Engineer: How does this nanobody sit on its target, an ABM domain-containing protein from Purpureocillium?

Target: MTLTTKRGLSVHISLFIAPENVSRFFEAFKPVYEKTLAEPECLFIEAYLASDDPGHIRLVENWDASVEFLKARSGREEFKDYFAFIETLFVKPRRIEVFNRLDGFYAARE

Starting nanobody: EVQLAESGGGLVEPGGSLRLSCAASGRTFSIDYDGWGRQAPGKQRELVATITSRGNAFYVDSVKGRFTISRDNAKNTVYLQMNSLKPEDTAVYYCNARFYDDDLFGTKSWGQGTQVTVSS

Modelled complex:
């Protein structure tokens, strides 16, 4: 079986924030989330709280886009203040992982 | 490669002021944002302030109103003005820069650090 990866990318992000600042994060994130959702290349975006760590936020984003597109997007003027601000909330460095989405291993119920 | 060099640390009495400088060599500061962090004895390094290339600045709560981050793009230098210093501000201060090289949100580099001591 040959694995193919023509479904695009998945970006998995962990943020580590003091629990008292989680609401400040989501206030800043909301307009970014809405802009991201409006982009046609964004196929999926969801935010999570870790069940055993109240300050650990996970974001998962699936993109019909290249790594080069995502790198360029992260440098857009409209996101610079957001990135500079949210880093002041981190208790340790964020973790970002990028994956190629596999053809044949995706299912979601409505 | 970028190399970051901090300067301006020293010994100061409580209530005093210091101005730290961070110079980059090898390449300019990033087009995204830069910052200052600090590490007190026996503690983890913590971020203190960030500044974007356009000069928009953000601070952790413990230094708001006392510290000011600024930049001079012509000199490739970032500054941290520290006023109303407290003994709790005693730490090694590090500048950092974030560069869009191989990572999605850039790679953070730190300098060697400059000691700030606030003695009561």
């Amino acid at each position: 079986m040959t694995l193919t990866t023509k479904r695009g990318l998945s970006v998995h992000i962990s943020l580590f924030i003091a629990p008292e600042n989680v609401s400040r994060f989501f206030e800043a994130f909301k307009p970014v989330y809405e802009k991201t959702l409006a982009e046609p290349e964004c196929l999926f975006i969801e935010a999570y709280l870790a069940s055993d760590d109240p300050g650990h936020i996970r974001l998962v984003e699936n993109w019909d886009a290249s790594v080069e597109f995502l790198k360029a997007r992260s440098g857009r003027e409209e996101f610079k203040d957001y990135f500079a601000f949210i880093e002041t909330l981190f208790v340790k460095p964020r973790r970002i992982e990028v994956f190629n989405r596999l053809d044949g291993f995706y299912a979601a119920r409505e | 490669e970028v190399q970051l060099a901090e300067s301006g640390g020293g010994l100061v009495e409580p209530g005093g002021s210091l101005r730290l400088s961070c110079a980059a060599s090898g390449r300019t500061f990033s087009i995204d944002y830069d910052g200052w962090g600090r590490q007190a004895p026996g503690k983890q390094r913590e971020l203190v302030a960030t500044i974007t290339s356009r000069g928009n600045a953000f601070y952790v709560d413990s230094v708001k109103g006392r510290f000011t981050i600024s930049r001079d793009n012509a000199k490739n230098t970032v500054y941290l003005q520290m006023n109303s210093l407290k003994p709790e501000d005693t730490a090694v201060y590090y500048c950092n820069a974030r560069f869009y090289d191989d990572d999605l949100f850039g790679t953070k580099s730190w300098g060697q650090g400059t000691q700030v001591t606030v003695s009561s």

Analyst: Nothing here is measured; all structures and binding effects are computed. Numbering is sequential along each chain.

The binder's CDR2 lies against a helical stretch of the target, with Arg54 pairing with target Glu77, Asn56 hydrogen-bonding to target Asp81, and Phe58 covering target Ala84 and Phe85. Binder Tyr33, Arg98 and Lys108 converge on target Glu87. In CDR3, Leu104 and Phe105 meet a largely hydrophobic patch that includes target Val11, Leu70, Phe83 and Ile96.

Engineer: Should I prioritize T52Q/D103Y/K108H when choosing binders to make?

Analyst: No, predicted binding falls sharply. Binder Thr52 and Asp103 only graze the target, while Lys108 pairs with target Glu87. The variant cannot be placed reliably, so the cause is unclear. The start remains the baseline, the best design so far.

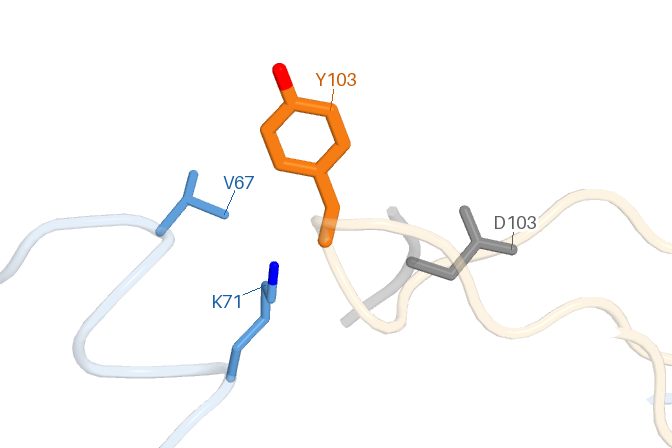
D103Y near target Val67 and Lys71, with the old side chain gray, the new one orange and target residues blue. The close-ups each come from a single predicted structure, whose polar contacts are dashed; the text goes by what most predictions agree on, which may be fewer bonds.

Engineer: I'm worried R54D/F58R/R98N might wreck binding. Should I be?

Analyst: Yes, it is predicted to be far worse, with no dependable pose. Likely liabilities are removing the arginines paired with target Glu77 and Glu87, putting an acid beside the former, and losing the binder's Phe58 ring.

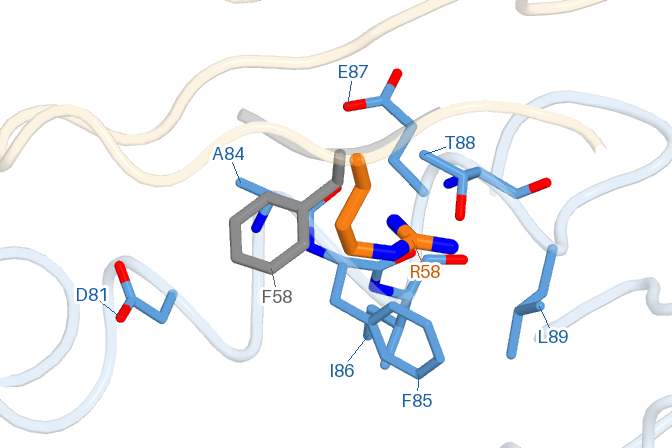
F58R, overlaid on the earlier pose, near target Asp81, Ala84 and Phe85.

Engineer: Is T50V/Y59R/R98W beneficial, detrimental or neutral?

Analyst: Strongly detrimental in the prediction. Valine lacks the hydroxyl that binder Thr50 offers the backbone of target Ala84, and tryptophan cannot form a salt bridge with target Glu87. Without a trustworthy pose, these remain suspected causes.

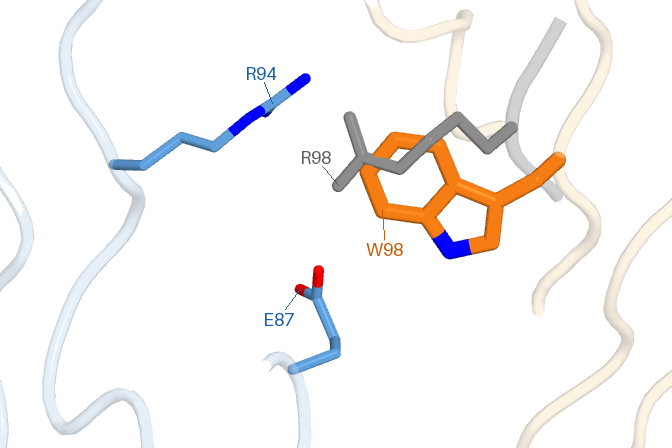
R98W near target Glu87 and Arg94.

Engineer: Is binding lower or higher after T52D/F105Y?

Analyst: Much lower, as modelled, and the placement is uncertain. The new aspartate may repel target Asp81, while tyrosine brings a hydroxyl toward the nonpolar target residues Ile13, Phe83 and Ile96.

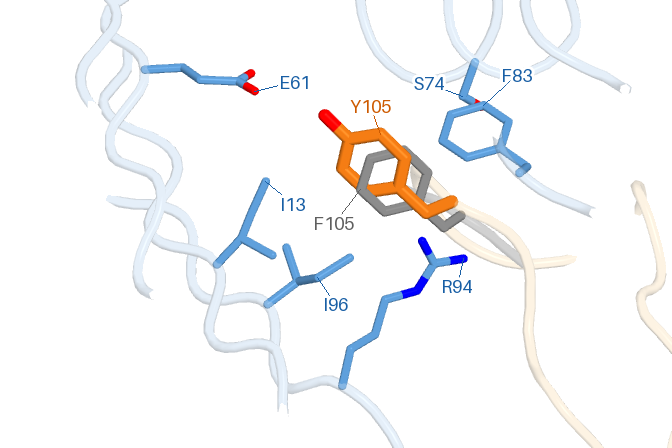
F105Y among target Ile13, Phe83, Arg94 and Ile96.

Engineer: Does Y100F/F105G deserve priority?

Analyst: No, predicted binding falls. The ring at binder position 100 leaves target Ser74 and Gly75 for Arg94. Glycine keeps none of binder Phe105's packing, plausibly the greater cost.

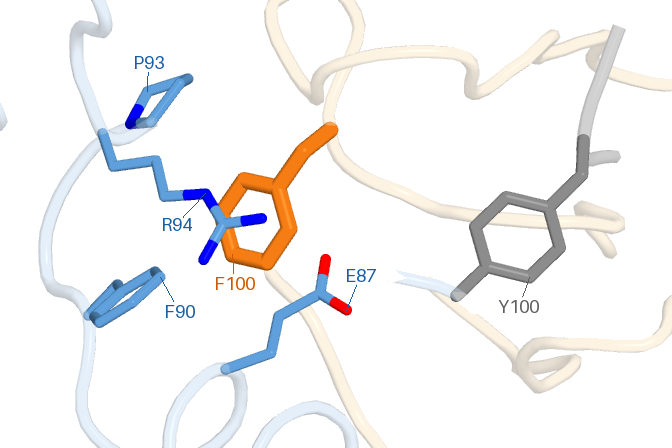
Y100F, with the old binder overlaid on the new pose, near target Glu87, Phe90, Pro93 and Arg94.

Engineer: Should I worry about Y59L/D102W?

Analyst: Yes, binding is expected to worsen greatly, and no clear pose emerges. Binder Tyr59 only skims target Thr88, and Asp102 holds target Lys71 through a backbone hydrogen bond, so the old contacts explain little.

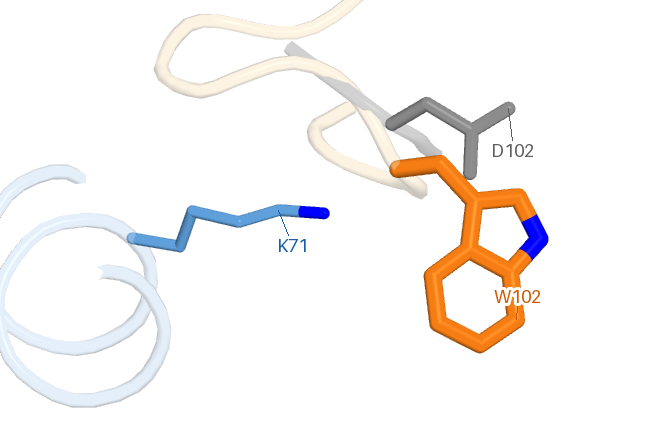
D102W beside target Lys71.

Engineer: Which label fits Y33S/N56R/F105T?

Analyst: Detrimental, by a wide predicted margin. No reliable arrangement emerges, but small polar side chains replace two rings that contact target Phe83, probably stripping away packing. Binder Asn56, a hydrogen-bond partner of target Asp81, goes too.

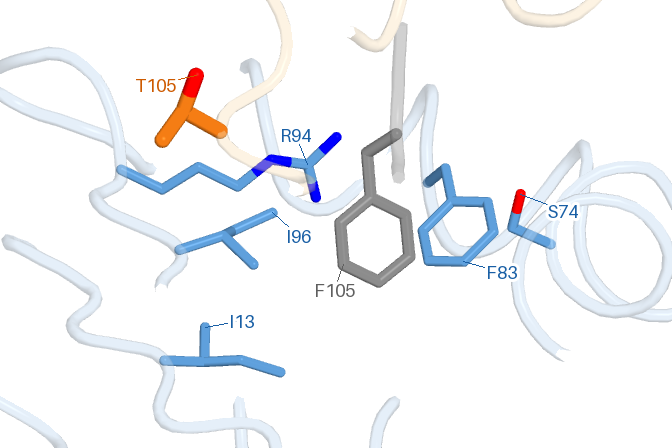
F105T, overlaid on the earlier pose, near target Ile13, Phe83 and Ile96.

Engineer: Does I31L/Y59R lower or raise binding?

Analyst: It lowers predicted binding. Binder position 31 loses its backbone hydrogen bond to target Lys80, while 59 still just brushes target Thr88. Binder Phe105 also loses target Ile13, Phe83 and Arg94, suggesting an effect beyond the replacements themselves.

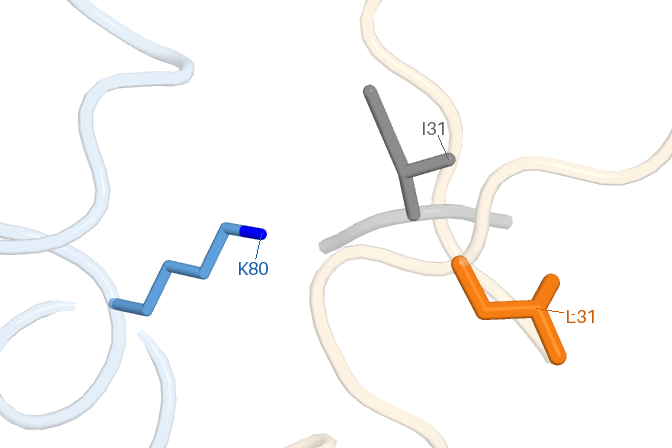
I31L beside target Lys80.

Engineer: Should I prioritize R54K/K108S?

Analyst: Yes, predicted binding rises, and this becomes the baseline. Binder Lys54 preserves the salt bridge to target Glu77, while Ser108 gives up the one to target Glu87, apparently dispensable. Binder Thr52 gains packing against target Asp81, but binder Leu47 and Phe105 lose some, so the contacts don't readily explain the gain.

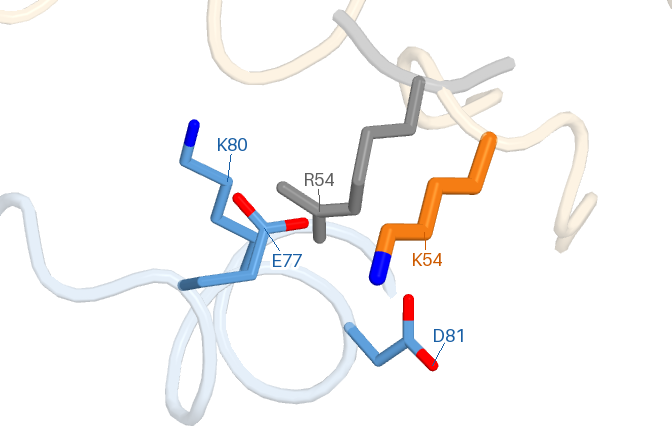
R54K near target Glu77, Lys80 and Asp81.

Engineer: Could Y33H/K54I wreck binding?

Analyst: Yes, the computed drop is large. Histidine still rests against target Phe83 and Ala84 but loses tyrosine's hydrogen bond to Glu87. Isoleucine cannot pair with target Glu77, and binder Asp32 loses its salt bridge to target Lys80. These polar losses may add up.

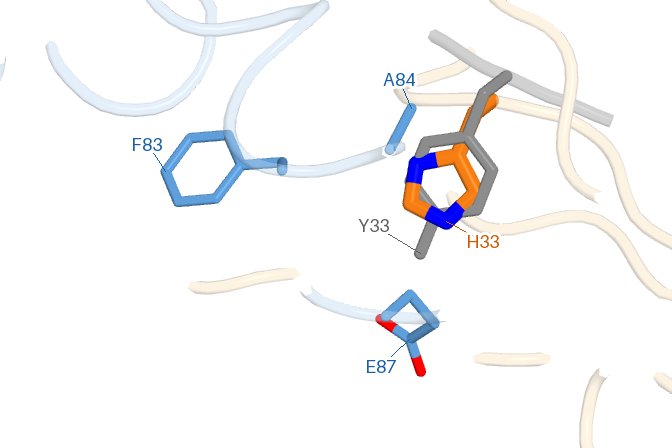
Y33H near target Phe83, Ala84 and Glu87.

Engineer: Choose a label for D32L/F58Y/F99V.

Analyst: Beneficial, as predicted, and all three join the baseline. Binder Tyr58 keeps the ring's packing and adds a hydrogen bond to target Asp81. Binder Leu32 gives up the salt bridge to target Lys80, and position 99 stays out of contact. Binder Ile31 and Tyr100 gain hydrogen bonds to target Lys80 and Lys71, respectively. This trial cannot apportion the credit.

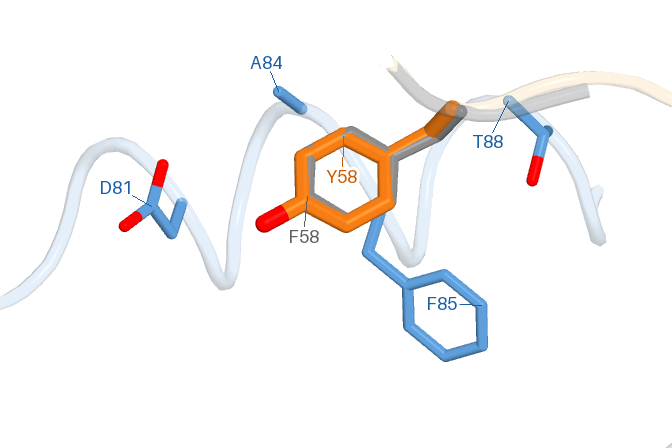
F58Y near target Asp81, Ala84 and Phe85.

Engineer: Is binding lower or higher with Y59F/F105A?

Analyst: Lower, by prediction. Alanine touches target Arg94 and Ile96 but misses Ser74 and Phe83, probably for lack of reach. Binder Tyr100 also loses hydrogen bonds to the target backbone, while position 59 stays peripheral.

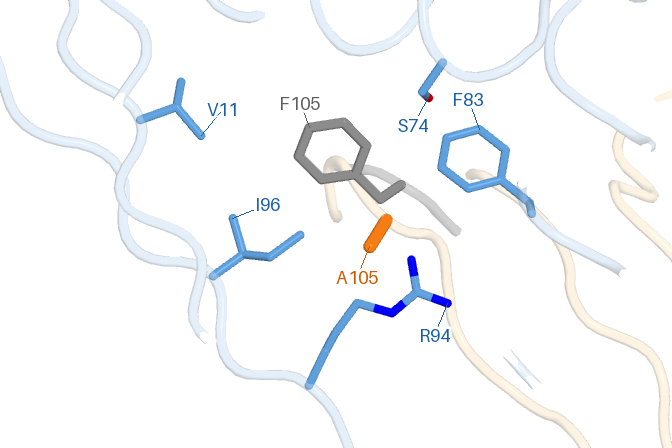
F105A near target Ser74, Phe83, Arg94 and Ile96.

Engineer: Is L32M/K54R/L104M worth prioritizing?

Analyst: No, expected binding falls. Binder Met32 reaches target Phe83, and binder Met104 adds target Val98 and Ser74. Arginine keeps the salt bridge to target Glu77, though not lysine's packing. The contacts offer no clear explanation.

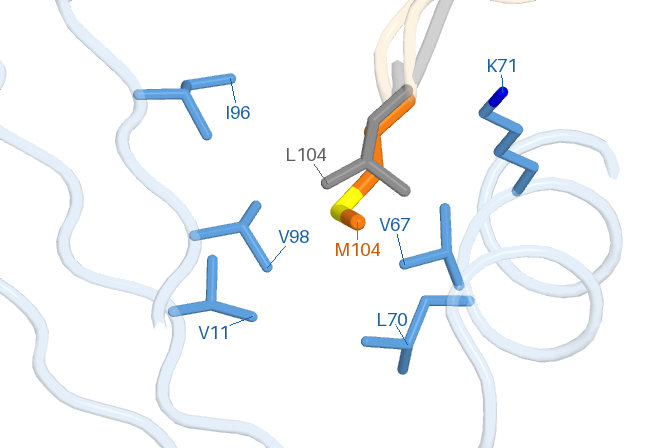
L104M near target Leu70, Lys71 and Val98.

Engineer: Should F29S/Y100L worry me?

Analyst: No, it is predicted to enhance binding, and both replacements enter the baseline. Binder position 29 makes no lasting contact either way. Leucine sheds tyrosine's hydrogen bonds to the backbone of target Lys71 and Ala72, and binder Ile31 lets go of target Lys80. However, binder Arg98 regains its salt bridge to target Glu87, which may compensate.

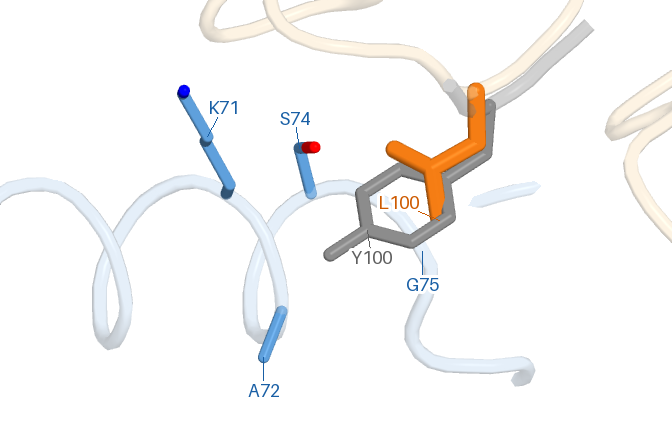
Y100L near target Lys71, Ala72, Ser74 and Gly75.

Engineer: Is I31Y/D103N beneficial, detrimental or neutral?

Analyst: Neutral in the prediction, so the baseline stands. Binder Tyr31 restores a backbone hydrogen bond to target Lys80, and position 103 still hardly meets target Lys71. Binder Arg98 loses its salt bridge, so gains and losses may cancel.

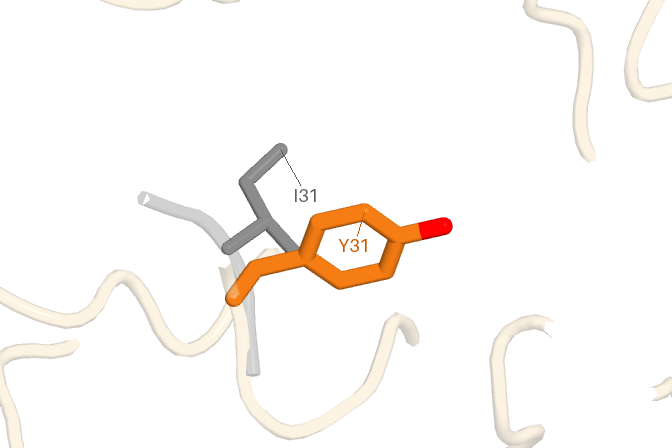
I31Y, with no target residue close enough to draw.

Engineer: Which way does Y58H/F105L move binding?

Analyst: Down, as modelled. Histidine keeps the hydrogen bond to target Asp81 but not the packing there, and leucine trades target Ser74 for Arg94. Binder Thr52 loses a hydrogen bond and Arg98 its salt bridge, so the smaller side chains may seat the binder less well.

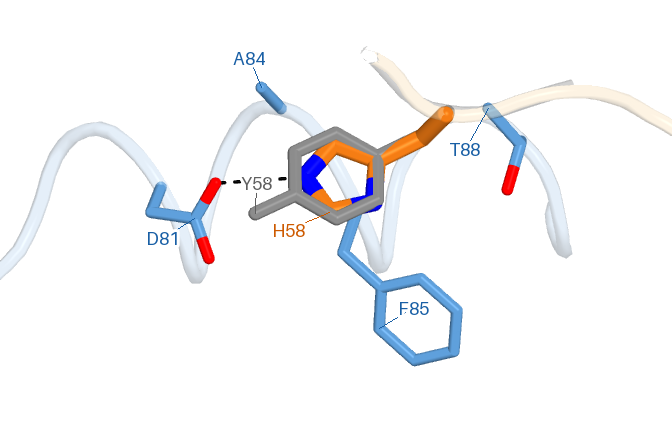
Y58H near target Asp81, Ala84 and Phe85.

Engineer: Should I give N56Q/L104G priority?

Analyst: No, predicted binding drops steeply. The longer glutamine loses asparagine's hydrogen bond to target Asp81, and glycine abandons the packing against target Val11, Leu70 and Lys71. Binder Phe105 picks up contacts there, apparently without making up the loss.

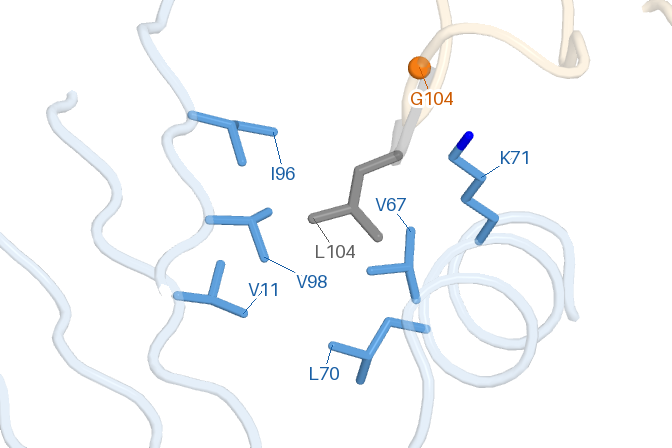
L104G near target Val11, Leu70 and Lys71.

Engineer: Need I worry about Y58F/D103E?

Analyst: No, modelled binding is about the same, and the baseline stays. Phenylalanine loses the hydrogen bond to target Asp81 but keeps the packing, suggesting that the ring matters more than the hydroxyl. Binder position 103 remains at the fringe.

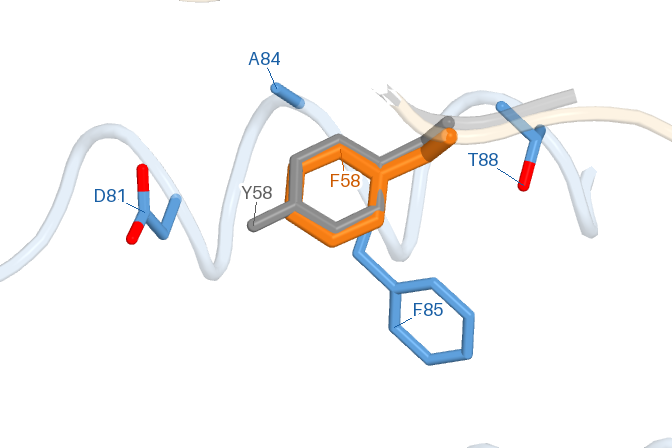
Y58F near target Asp81, Ala84 and Phe85.

Engineer: How would you label S53G/L104I?

Analyst: Neutral for predicted binding, so neither is kept. Binder Ser53 has little contact to lose. Isoleucine, similar to leucine in size and hydrophobicity, retains its contacts and adds target Val98.

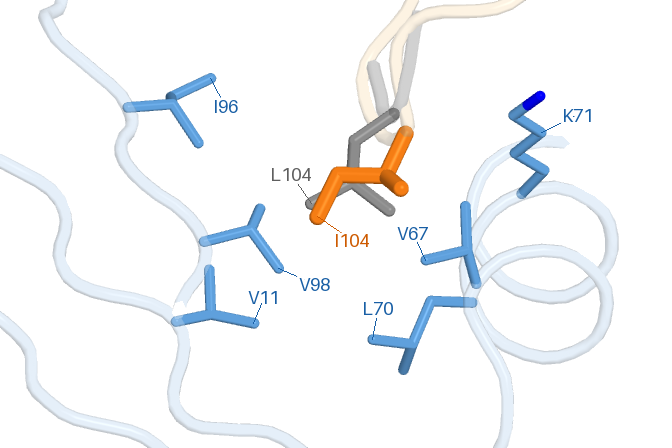
L104I near target Val11, Leu70, Lys71 and Val98.

Engineer: Which design is best overall?

Analyst: The one carrying F29S/D32L/R54K/F58Y/F99V/Y100L/K108S. It is predicted to bind far better than the start, with a confidently modelled interface.

Its sequence: EVQLAESGGGLVEPGGSLRLSCAASGRTSSILYDGWGRQAPGKQRELVATITSKGNAYYVDSVKGRFTISRDNAKNTVYLQMNSLKPEDTAVYYCNARVLDDDLFGTSSWGQGTQVTVSS

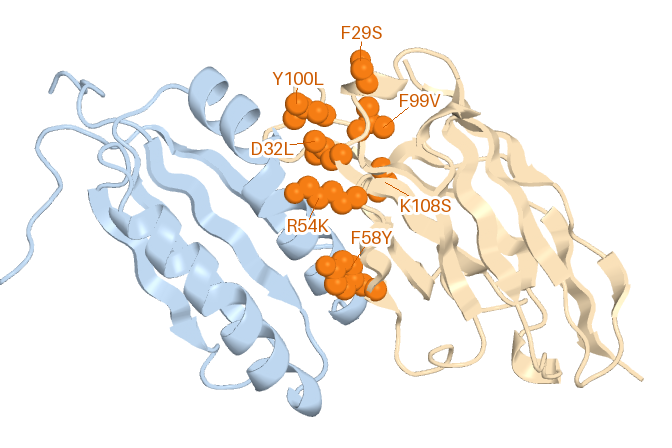
The whole final complex, with the target pale blue, the binder pale orange and side chains that differ from the start as orange spheres.

Engineer: What does this target want from a binder?

Analyst: Every trial combines replacements, so preferences at single positions are inferences. The predictions favor hydrophobic bulk in CDR3: leucine or isoleucine at 104 against target Val11 and Leu70, and phenylalanine at 105 against target Phe83 and Ile96. Every variant replacing that phenylalanine fares worse.

Along the target's acidic helical face, they favor complementary partners: binder Lys54 by target Glu77, binder Thr52 and Asn56 at target Asp81, and binder Tyr33 and Arg98 at target Glu87. Between these, binder Thr50 hydrogen-bonds to the backbone of target Ala84, and tyrosine or phenylalanine at 58 covers target Ala84 and Phe85.

They disfavor shrinking binder positions 33, 104 or 105, or removing the positive charge at 54 or 98. Yet not every polar contact needs preserving, since predicted binding improves in designs that give up those of binder Asp32, Tyr100 and Lys108.